# Minibinder variants against a nuclear transport factor 2 family protein

The target is a nuclear transport factor 2 family protein from Cytophagia.

Target sequence: MKKILFLAILLVNTALFAQTDPSATPTDCTNAFFKGMLDENGTIIEKVITDDFTIISYDGMMADKDLVLQGVNGGFVVIETATVEDLRVRTYGDAAVVTGTWKAKGAIQGNTLSSQIVFSAMCVKVAGNWKMANMQFTAAQ

Starting binder sequence: SPLSFAIHIFVGPMLVNLKSEYERLKEEGKTDPKKAKEAEETKKELDETEKDMKKLEEEDKKAQ

Co-folded model of the target and the binder:
């Protein structure tokens, strides 16, 4: 009984400390953003972006928070696989720049989709939580 | 519109990737017939993707 209780306490404590916080670091914030894109779940994205968030497409289309959430939640794109590669973080106090390559495969309204996107994200720490303030996409050459 | 956002984020970069791949294969195909064939196949995919994107944009405008 005492041995089982000791093991149960250790397992519970390990699980509690292993919980992922999507705003704990600039990396976690960025991964949560792309997780929300992959899962088509705007609720995940909303937790890790600022109220004045902007995203800029490779061709200069700009979208605010509401348009991004509507686009992600709208069911237009079904992503089957996605990866983030070459992730690099530069931190400047409560600001960070995160760069990398996002590769996604799936479909948009039934049409095959395979995209490779180079990104630069600007993240800020707000009241102890990292949030993305800007995302810039460009096409990989 | 939300669909226009999705098109620009996902389809736009795919077109650029295909254009870049086509130009590379076309250049390599000058000395390698296998690459020249791959360039033609990539050009077909690029043209089909451009057609699909235009159709999606036209459908989005009609829905507004």
């Amino acid at each position: 009984m005492k041995k089982i209780l000791f093991l149960a306490i250790l397992l519970v404590n390990t699980a509690l400390f292993a919980q992922t916080d999507p705003s704990a670091t600039p990396t976690d914030c960025t991964n949560a953003f792309f997780k929300g894109m992959l899962d088509e779940n705007g609720t995940i994205i909303e937790k890790v972006i600022t109220d004045d968030f902007t995203i800029i497409s490779y061709d200069g289309m700009m979208a605010d928070k509401d348009l991004v959430l509507q686009g992600v939640n709208g069911g237009f794109v079904v992503i089957e696989t996605a990866t983030v590669e070459d992730l690099r973080v530069r931190t400047y106090g409560d600001a960070a720049v995160v760069t990398g390559t996002w590769k996604a495969k799936g479909a948009i309204q039934g049409n095959t989709l395979s995209s490779q996107i180079v990104f630069s994200a600007m993240c800020v720490k707000v009241a102890g939580n990292w949030k993305m303030a800007n995302m810039q996409f460009t096409a990989a050459q | 519109s939300p669909l226009s956002f999705a098109i620009h984020i996902f389809v736009g970069p795919m077109l650029v990737n295909l254009k870049s791949e086509y130009e590379r294969l076309k250049e390599e195909g000058k000395t390698d017939p296998k690459k020249a064939k791959e360039a033609e196949e990539t050009k077909k995919e690029l043209d089909e993707t451009e057609k699909d994107m235009k159709k999606l944009e036209e459908e989005d405008k009609k829905a507004q």

No binder here has been made or tested; all structures and binding effects are predicted.

## Along the binder's first helix

The first variant carries p.Phe5Trp. In the starting design, which is the initial incumbent, binder Phe5 rests against target Ile55, Ala63, Leu67, Val68 and Gly71. The predicted result is a neutral change. Tryptophan keeps these neighbors and also reaches target Met37 and Val72, so this largely hydrophobic patch appears to admit a bigger ring without rewarding it. Phe5 stays.

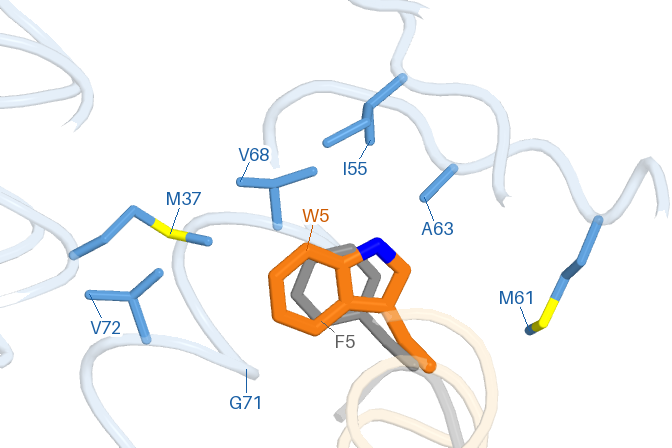
Binder p.Phe5Trp near target Met37, Ile55, Val68 and Val72, with the old side chain gray, the new one orange and target residues blue. Dashes in these pictures mark polar contacts in a single prediction; the discussion ignores those that don't recur across predictions.

The next variant pairs p.Ala6Thr with p.Asn17Tyr. Binder Ala6 only grazes target Phe76, Val77 and Ile108, while Asn17 hydrogen-bonds to the backbone of target Gln116 and Ala140. Relative to the incumbent, modelled binding is essentially unchanged. Thr6 sits more firmly against target Phe76 and Val77. Tyr17 lies against target Gln116, Ala140 and Gln141 but gives up the hydrogen bonds. Added packing may offset the lost polar contacts, and neither mutation is kept.

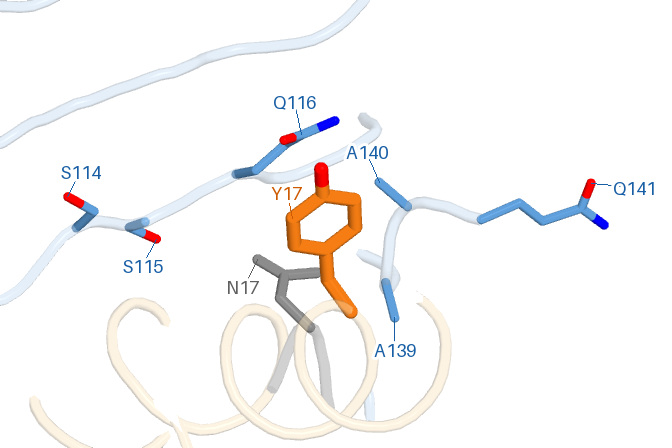
Binder p.Asn17Tyr beside target Gln116, Ala140 and Gln141.

Another variant combines p.Ala6Trp, at that lightly engaged alanine, with p.Met14Gln, where the methionine touches target Leu113 and Ser114. The predicted interface is about as good as the incumbent's. Trp6 reaches target Met37, Val68, Gly71 and Val77, and Gln14 hydrogen-bonds to the backbone of target Ser114. Meanwhile binder Phe5 loses target Val68 and Gly71, which suggests that the tryptophan partly takes over its neighbor's space. The incumbent stands.

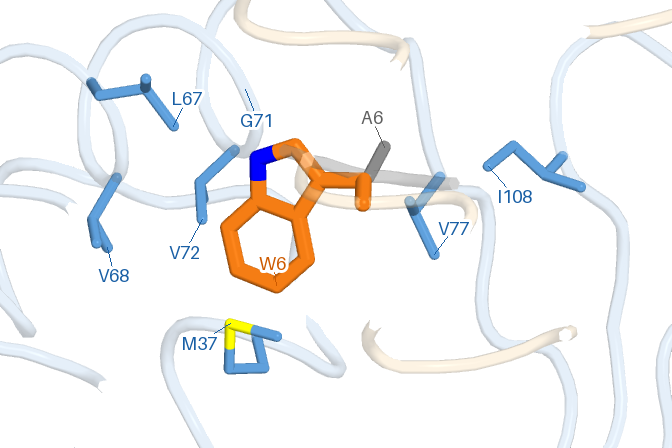
Binder p.Ala6Trp among target Met37, Val68, Gly71 and Val77.

Next, p.Ala6Met accompanies p.Pro13Tyr. Binder Ala6 makes only glancing contact, whereas Pro13 nestles against target Tyr58 and Ile117. Compared with the incumbent, the pair is predicted to reduce affinity. The complex cannot be modelled reliably, so there are no new contacts to interpret. Tyrosine may be too bulky for the proline's site, but the methionine could also contribute. Both are dropped.

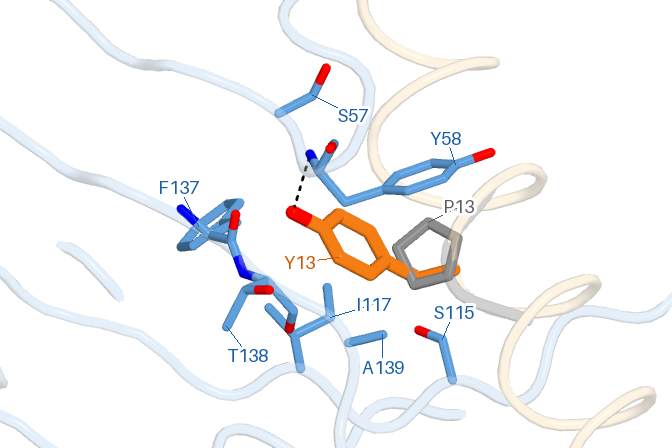
Binder p.Pro13Tyr with target Tyr58, Ile117 and Ala139.

The following variant carries p.Pro2Leu and p.Phe5Glu. Binder Pro2 touches target Leu67, Gln70 and Phe76, next to the hydrophobic patch that holds Phe5. In the prediction, the pair seems unfavorable to binding, and the binder's placement becomes uncertain. Burying a carboxylate among nonpolar side chains is generally costly, making Glu5 a plausible cause, although its effect is not separated from that of Leu2. Neither is retained.

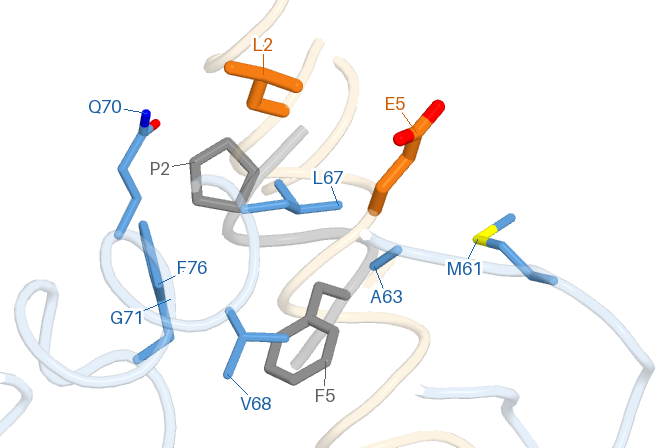
Binder p.Pro2Leu and p.Phe5Glu near target Ala63, Leu67, Val68, Gln70 and Phe76.

## Beside target Tyr58 and Ile117

The single mutation p.Pro13Glu replaces the binder proline that meets target Tyr58 and Ile117. It renders the binder less potent in the prediction, and no dependable bound arrangement emerges. A compact nonpolar ring probably suits these aromatic and aliphatic neighbors better than a flexible charged chain. Proline also shapes the local backbone, which may matter too. Pro13 stays.

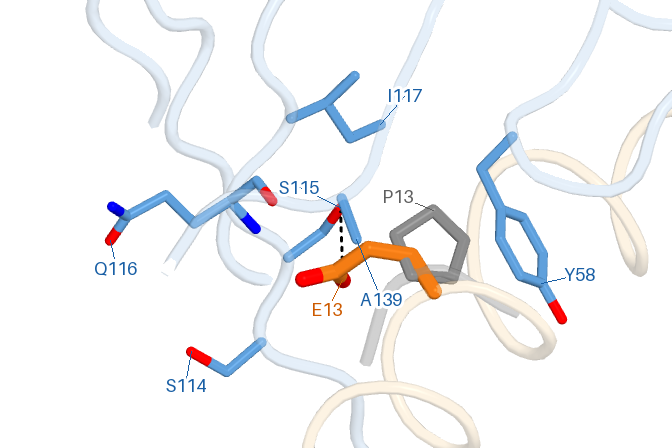
Binder p.Pro13Glu next to target Tyr58 and Ile117.

A related variant joins p.Ser4Asp to p.Pro13Asp. Binder Ser4 just brushes target Met61, and Pro13 has the same partners as before. The computed result is a setback, again without a trustworthy model of the complex. Asp4 may play a part, but every replacement of Pro13 so far, aromatic or acidic, accompanies a predicted loss, consistent with a need for proline's size or shape. The variant is set aside.

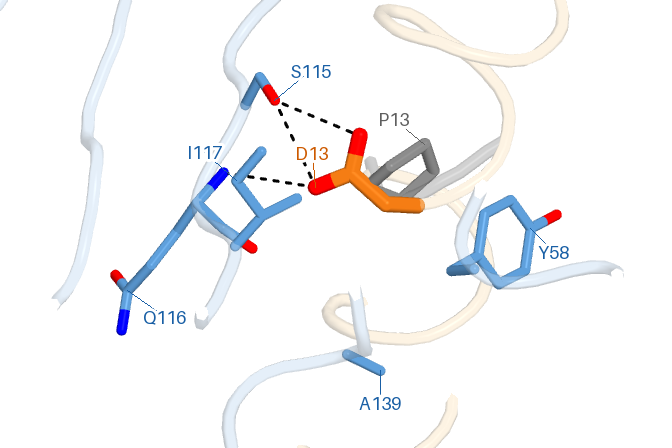
Binder p.Pro13Asp with target Tyr58, Ser115 and Ile117.

## The patch around target Leu67 and Val68

The mutation p.Phe5Leu puts an aliphatic side chain in place of the binder ring that contacts target Ile55, Ala63, Leu67, Val68 and Gly71. Relative to the incumbent, predicted binding improves. Leu5 keeps target Ala63, Leu67 and Val68, adds Met61, and no longer reaches Ile55 or Gly71. Elsewhere, binder Leu3 gains target Ile108, while binder Ile9 and Phe10 lose target Ser57 and Met37, respectively. Since the larger tryptophan brought no benefit, fit probably matters more here than bulk. This variant becomes the incumbent.

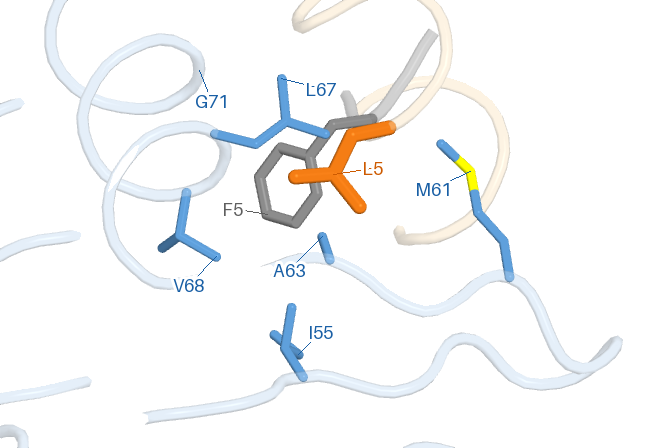
Binder p.Phe5Leu among target Met61, Ala63, Leu67 and Val68.

## The target strands from Trp102 to Gln116

The mutation p.Met14Gln returns, now with p.Met53Gln. Binder Met14 lies against target Leu113 and Ser114, and Met53, in the second helix, has no persistent target contact. The modelled interface is better than the incumbent's. Gln14 preserves the methionine's contacts and adds a hydrogen bond to the backbone of target Ser114, while Gln53 remains unengaged. An amide is well suited to pairing with the exposed backbone of a strand. Still, Gln14 gave no net gain alongside Trp6, and Gln53 could act through the binder's own fold, so the credit is unresolved. Both enter the incumbent.

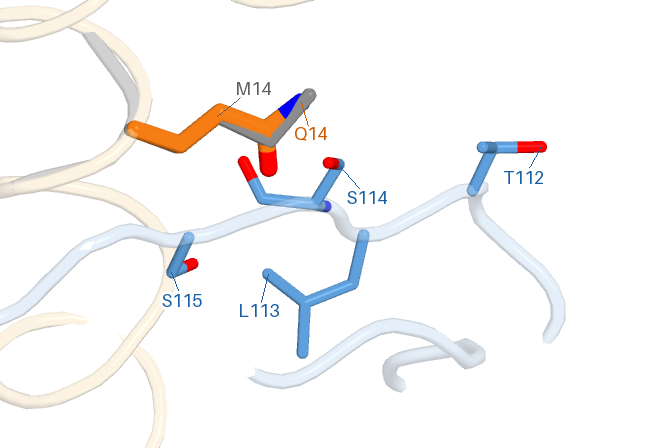
Binder p.Met14Gln alongside target Leu113 and Ser114.

The next variant has p.Phe10Leu and p.Gln14His. Binder Phe10 sits among target Val77, Ile79, Trp102 and Leu113, with a backbone hydrogen bond to Ser115; Gln14 touches target Leu113 and bonds to the Ser114 backbone. Compared with the incumbent, the pair is predicted to reduce affinity sharply. His14 reproduces the glutamine's contacts. Leu10 keeps target Val77 and Trp102 and gains Ile108, but loses Ile79, Leu113 and the bond to Ser115. An underfilled hydrophobic pocket at position 10 is the likelier explanation, though the mutations are not separated. Phe10 and Gln14 remain.

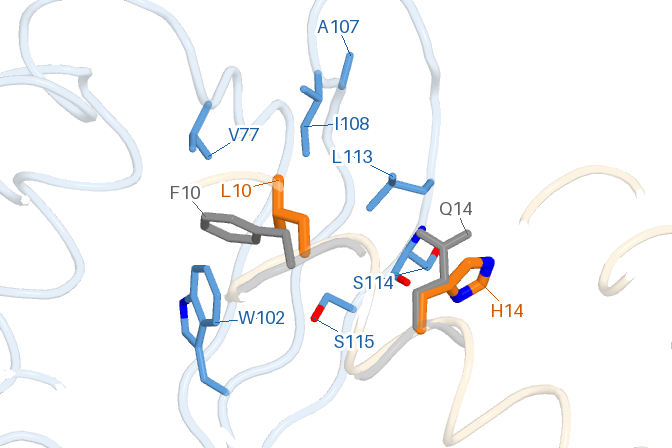
Binder p.Phe10Leu and p.Gln14His with target Val77, Trp102, Ile108, Leu113 and Ser114.

Then p.Val11Met is combined with p.Asp52Asn. Binder Val11 contacts target Ile108, and Asp52, in the second helix, contacts target Asn111. The pair seems inconsequential for predicted binding. Met11 only skims target Ile108 and Leu113, while Asn52 adds a hydrogen bond to target Asn111. Looser packing and the new bond may cancel, or both may matter little. Neither is carried forward.

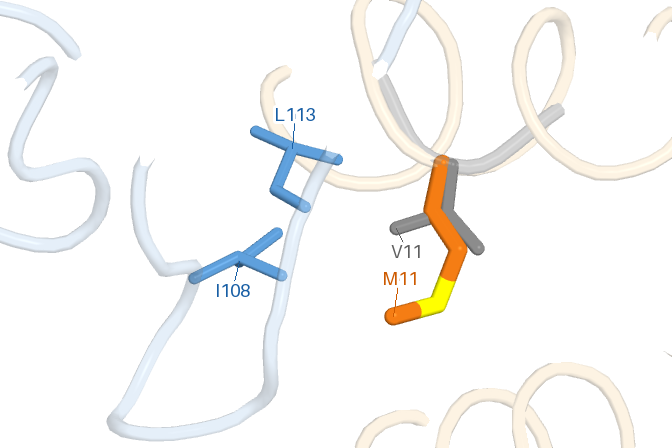
Binder p.Val11Met near target Ile108 and Leu113.

## Around target Asp59, Ile55 and Ala140

This variant couples p.His8Phe with p.Asn17His. Binder His8 hydrogen-bonds to target Asp59 and also touches Met61; Asn17 bonds to the backbone of target Gln116 and Ala140. The pair renders the binder much less potent in the prediction. Phe8 keeps the same neighbors but cannot hydrogen-bond to the aspartate, whereas His17 still bonds to target Gln116 and the Ala140 backbone. Binder Ile9, Val11 and Gln14 also lose packing contacts, although Gln14 gains a bond to the target Gln116 backbone. A nonpolar ring beside a carboxylate is a plausible source of the loss. Both mutations are discarded.

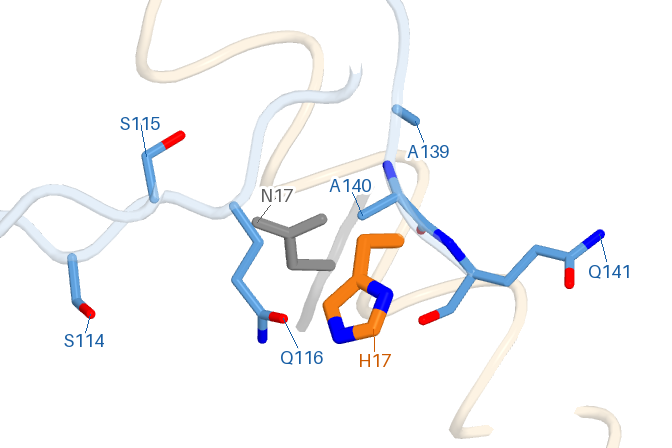
Binder p.Asn17His beside target Gln116 and Ala140.

Next come p.Ile9Leu and p.Asp52Ile. Binder Ile9 touches target Ile55 and Phe137, and Asp52 lies against target Asn111. The predicted result is an improvement. Leu9 holds the isoleucine's partners and adds target Ser57, while Ile52 stays against target Asn111. Binder Phe10 shifts its contacts from target Ile79 and Leu113 to Ile108 and Ile117, and binder Ala6 gains target Ile108 as Val11 loses it. Leucine's branching, farther from the backbone, may seat the helix better, but removing the charge at position 52 or adding nonpolar surface there could also help. The pair joins the incumbent.

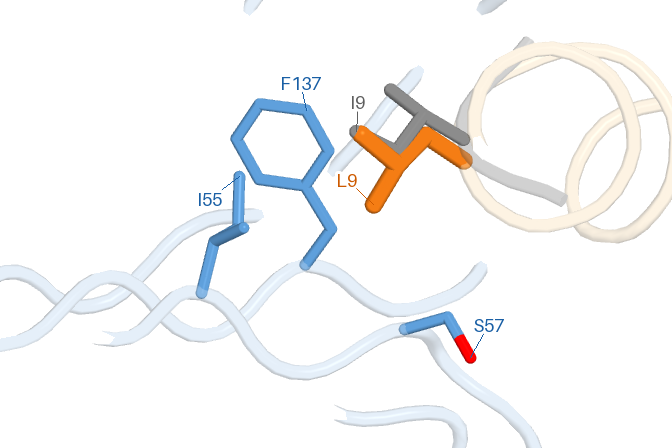
Binder p.Ile9Leu with target Ile55, Ser57 and Phe137.

The mutation p.Asn17His now appears with p.Lys55Glu. Binder Asn17 bonds to the backbone of target Gln116 and Ala140, and binder Lys55 hydrogen-bonds to target Asn111. Relative to the incumbent, computed binding holds about level. His17 again bonds to both of the asparagine's partners, while Glu55 loses its hydrogen bond and retains only faint contact with target Asn111. That bond therefore looks dispensable. The apparent tolerance of His17 also points toward Phe8 as the cause of the earlier large loss, though the backgrounds differ. The incumbent is unchanged.

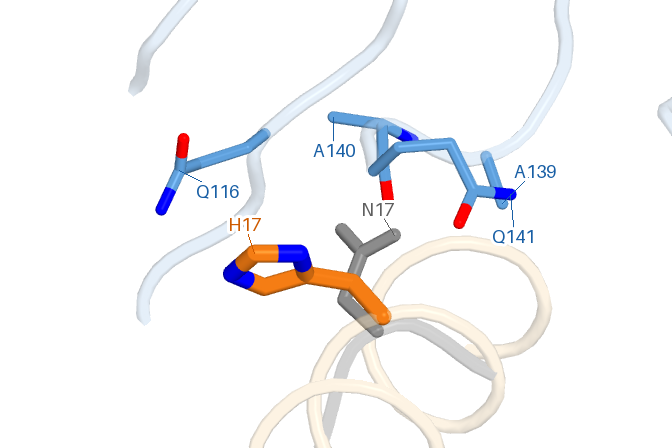
Binder p.Asn17His among target Gln116, Ala139, Ala140 and Gln141.

A further variant carries p.Leu3Ile and p.Leu9Trp. Binder Leu3 touches target Phe76 and Gln109, and Leu9 touches target Ile55, Ser57 and Phe137. The predicted interface is far worse than the incumbent's. Ile3 loses target Gln109. Trp9 loses target Ser57 and extends to Met37 and Val68. Binder Pro2 also leaves target Leu67 and Phe76, and binder Leu5 leaves target Met61, while new contacts form elsewhere. The bulky indole may push the helix out of position, although Ile3 could share responsibility. Both leucines stay.

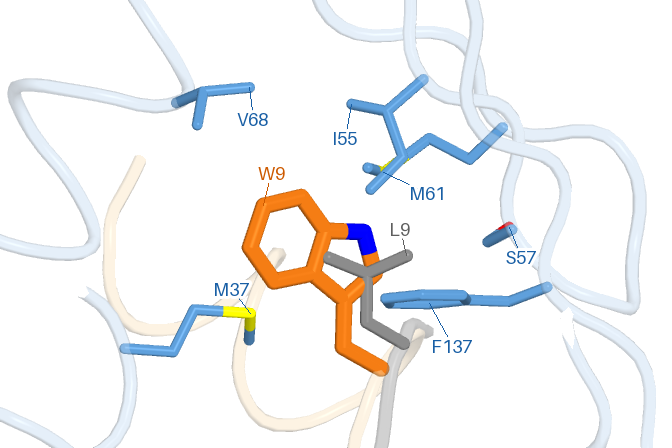
Binder p.Leu9Trp among target Met37, Ile55, Ser57, Val68 and Phe137.

## Between target Met61 and Val68

The mutation p.Leu5Ile swaps one isomer for another where the binder meets target Met61, Ala63, Leu67 and Val68. Compared with the incumbent, it is predicted to reduce affinity. Ile5 loses target Val68 and keeps the rest. Branching next to the backbone probably limits its reach and suits a helix less well, so hydrophobicity alone does not seem sufficient here. Leu5 is retained.

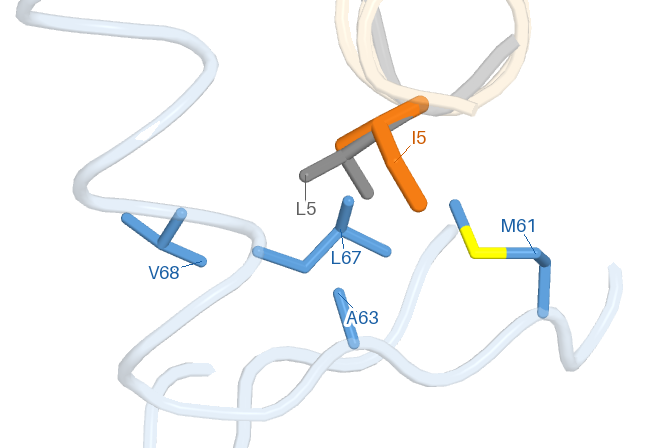
Binder p.Leu5Ile with target Met61, Ala63, Leu67 and Val68.

## What the predictions favor

The best design carries p.Phe5Leu, p.Ile9Leu, p.Met14Gln, p.Asp52Ile and p.Met53Gln. It is predicted to bind far better than the starting design, with a confidently modelled interface.

Final binder sequence: SPLSLAIHLFVGPQLVNLKSEYERLKEEGKTDPKKAKEAEETKKELDETEKIQKKLEEEDKKAQ

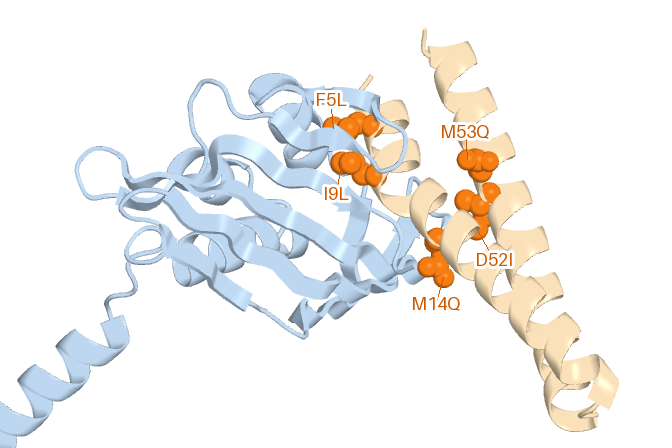
The final complex, with the target pale blue, the binder pale orange and side chains that differ from the start as orange spheres.

The binder's first helix carries most of the interface, and the predictions favor a closely fitted hydrophobic face. At position 5, leucine suits target Met61, Ala63, Leu67 and Val68 better than phenylalanine or isoleucine, the clearest preference because each was compared directly. Paired mutations suggest leucine at position 9, against target Ile55 and Phe137, and phenylalanine at position 10, against target Val77, Trp102 and Ile117. Proline is favored at position 13, beside target Tyr58.

Around this face, the predictions favor polar side chains. Histidine is preferred at position 8 beside target Asp59, although the final model shows contact there without the hydrogen bond. Gln14 and Asn17 bond to the target backbone, both at Gln116 in the final model and Asn17 also at Ala140. Position 17 appears fairly tolerant, as does position 6. The second helix adds peripheral contacts, with binder Ile52 and Lys55 at target Asn111 and binder Leu56 at target Ile108 and Gln109.

The predictions argue against isoleucine at position 5 and glutamate at position 13. With less certainty, because the mutations came in pairs, they also disfavor glutamate at 5, phenylalanine at 8, tryptophan at 9, leucine at 10, and aspartate or tyrosine at 13.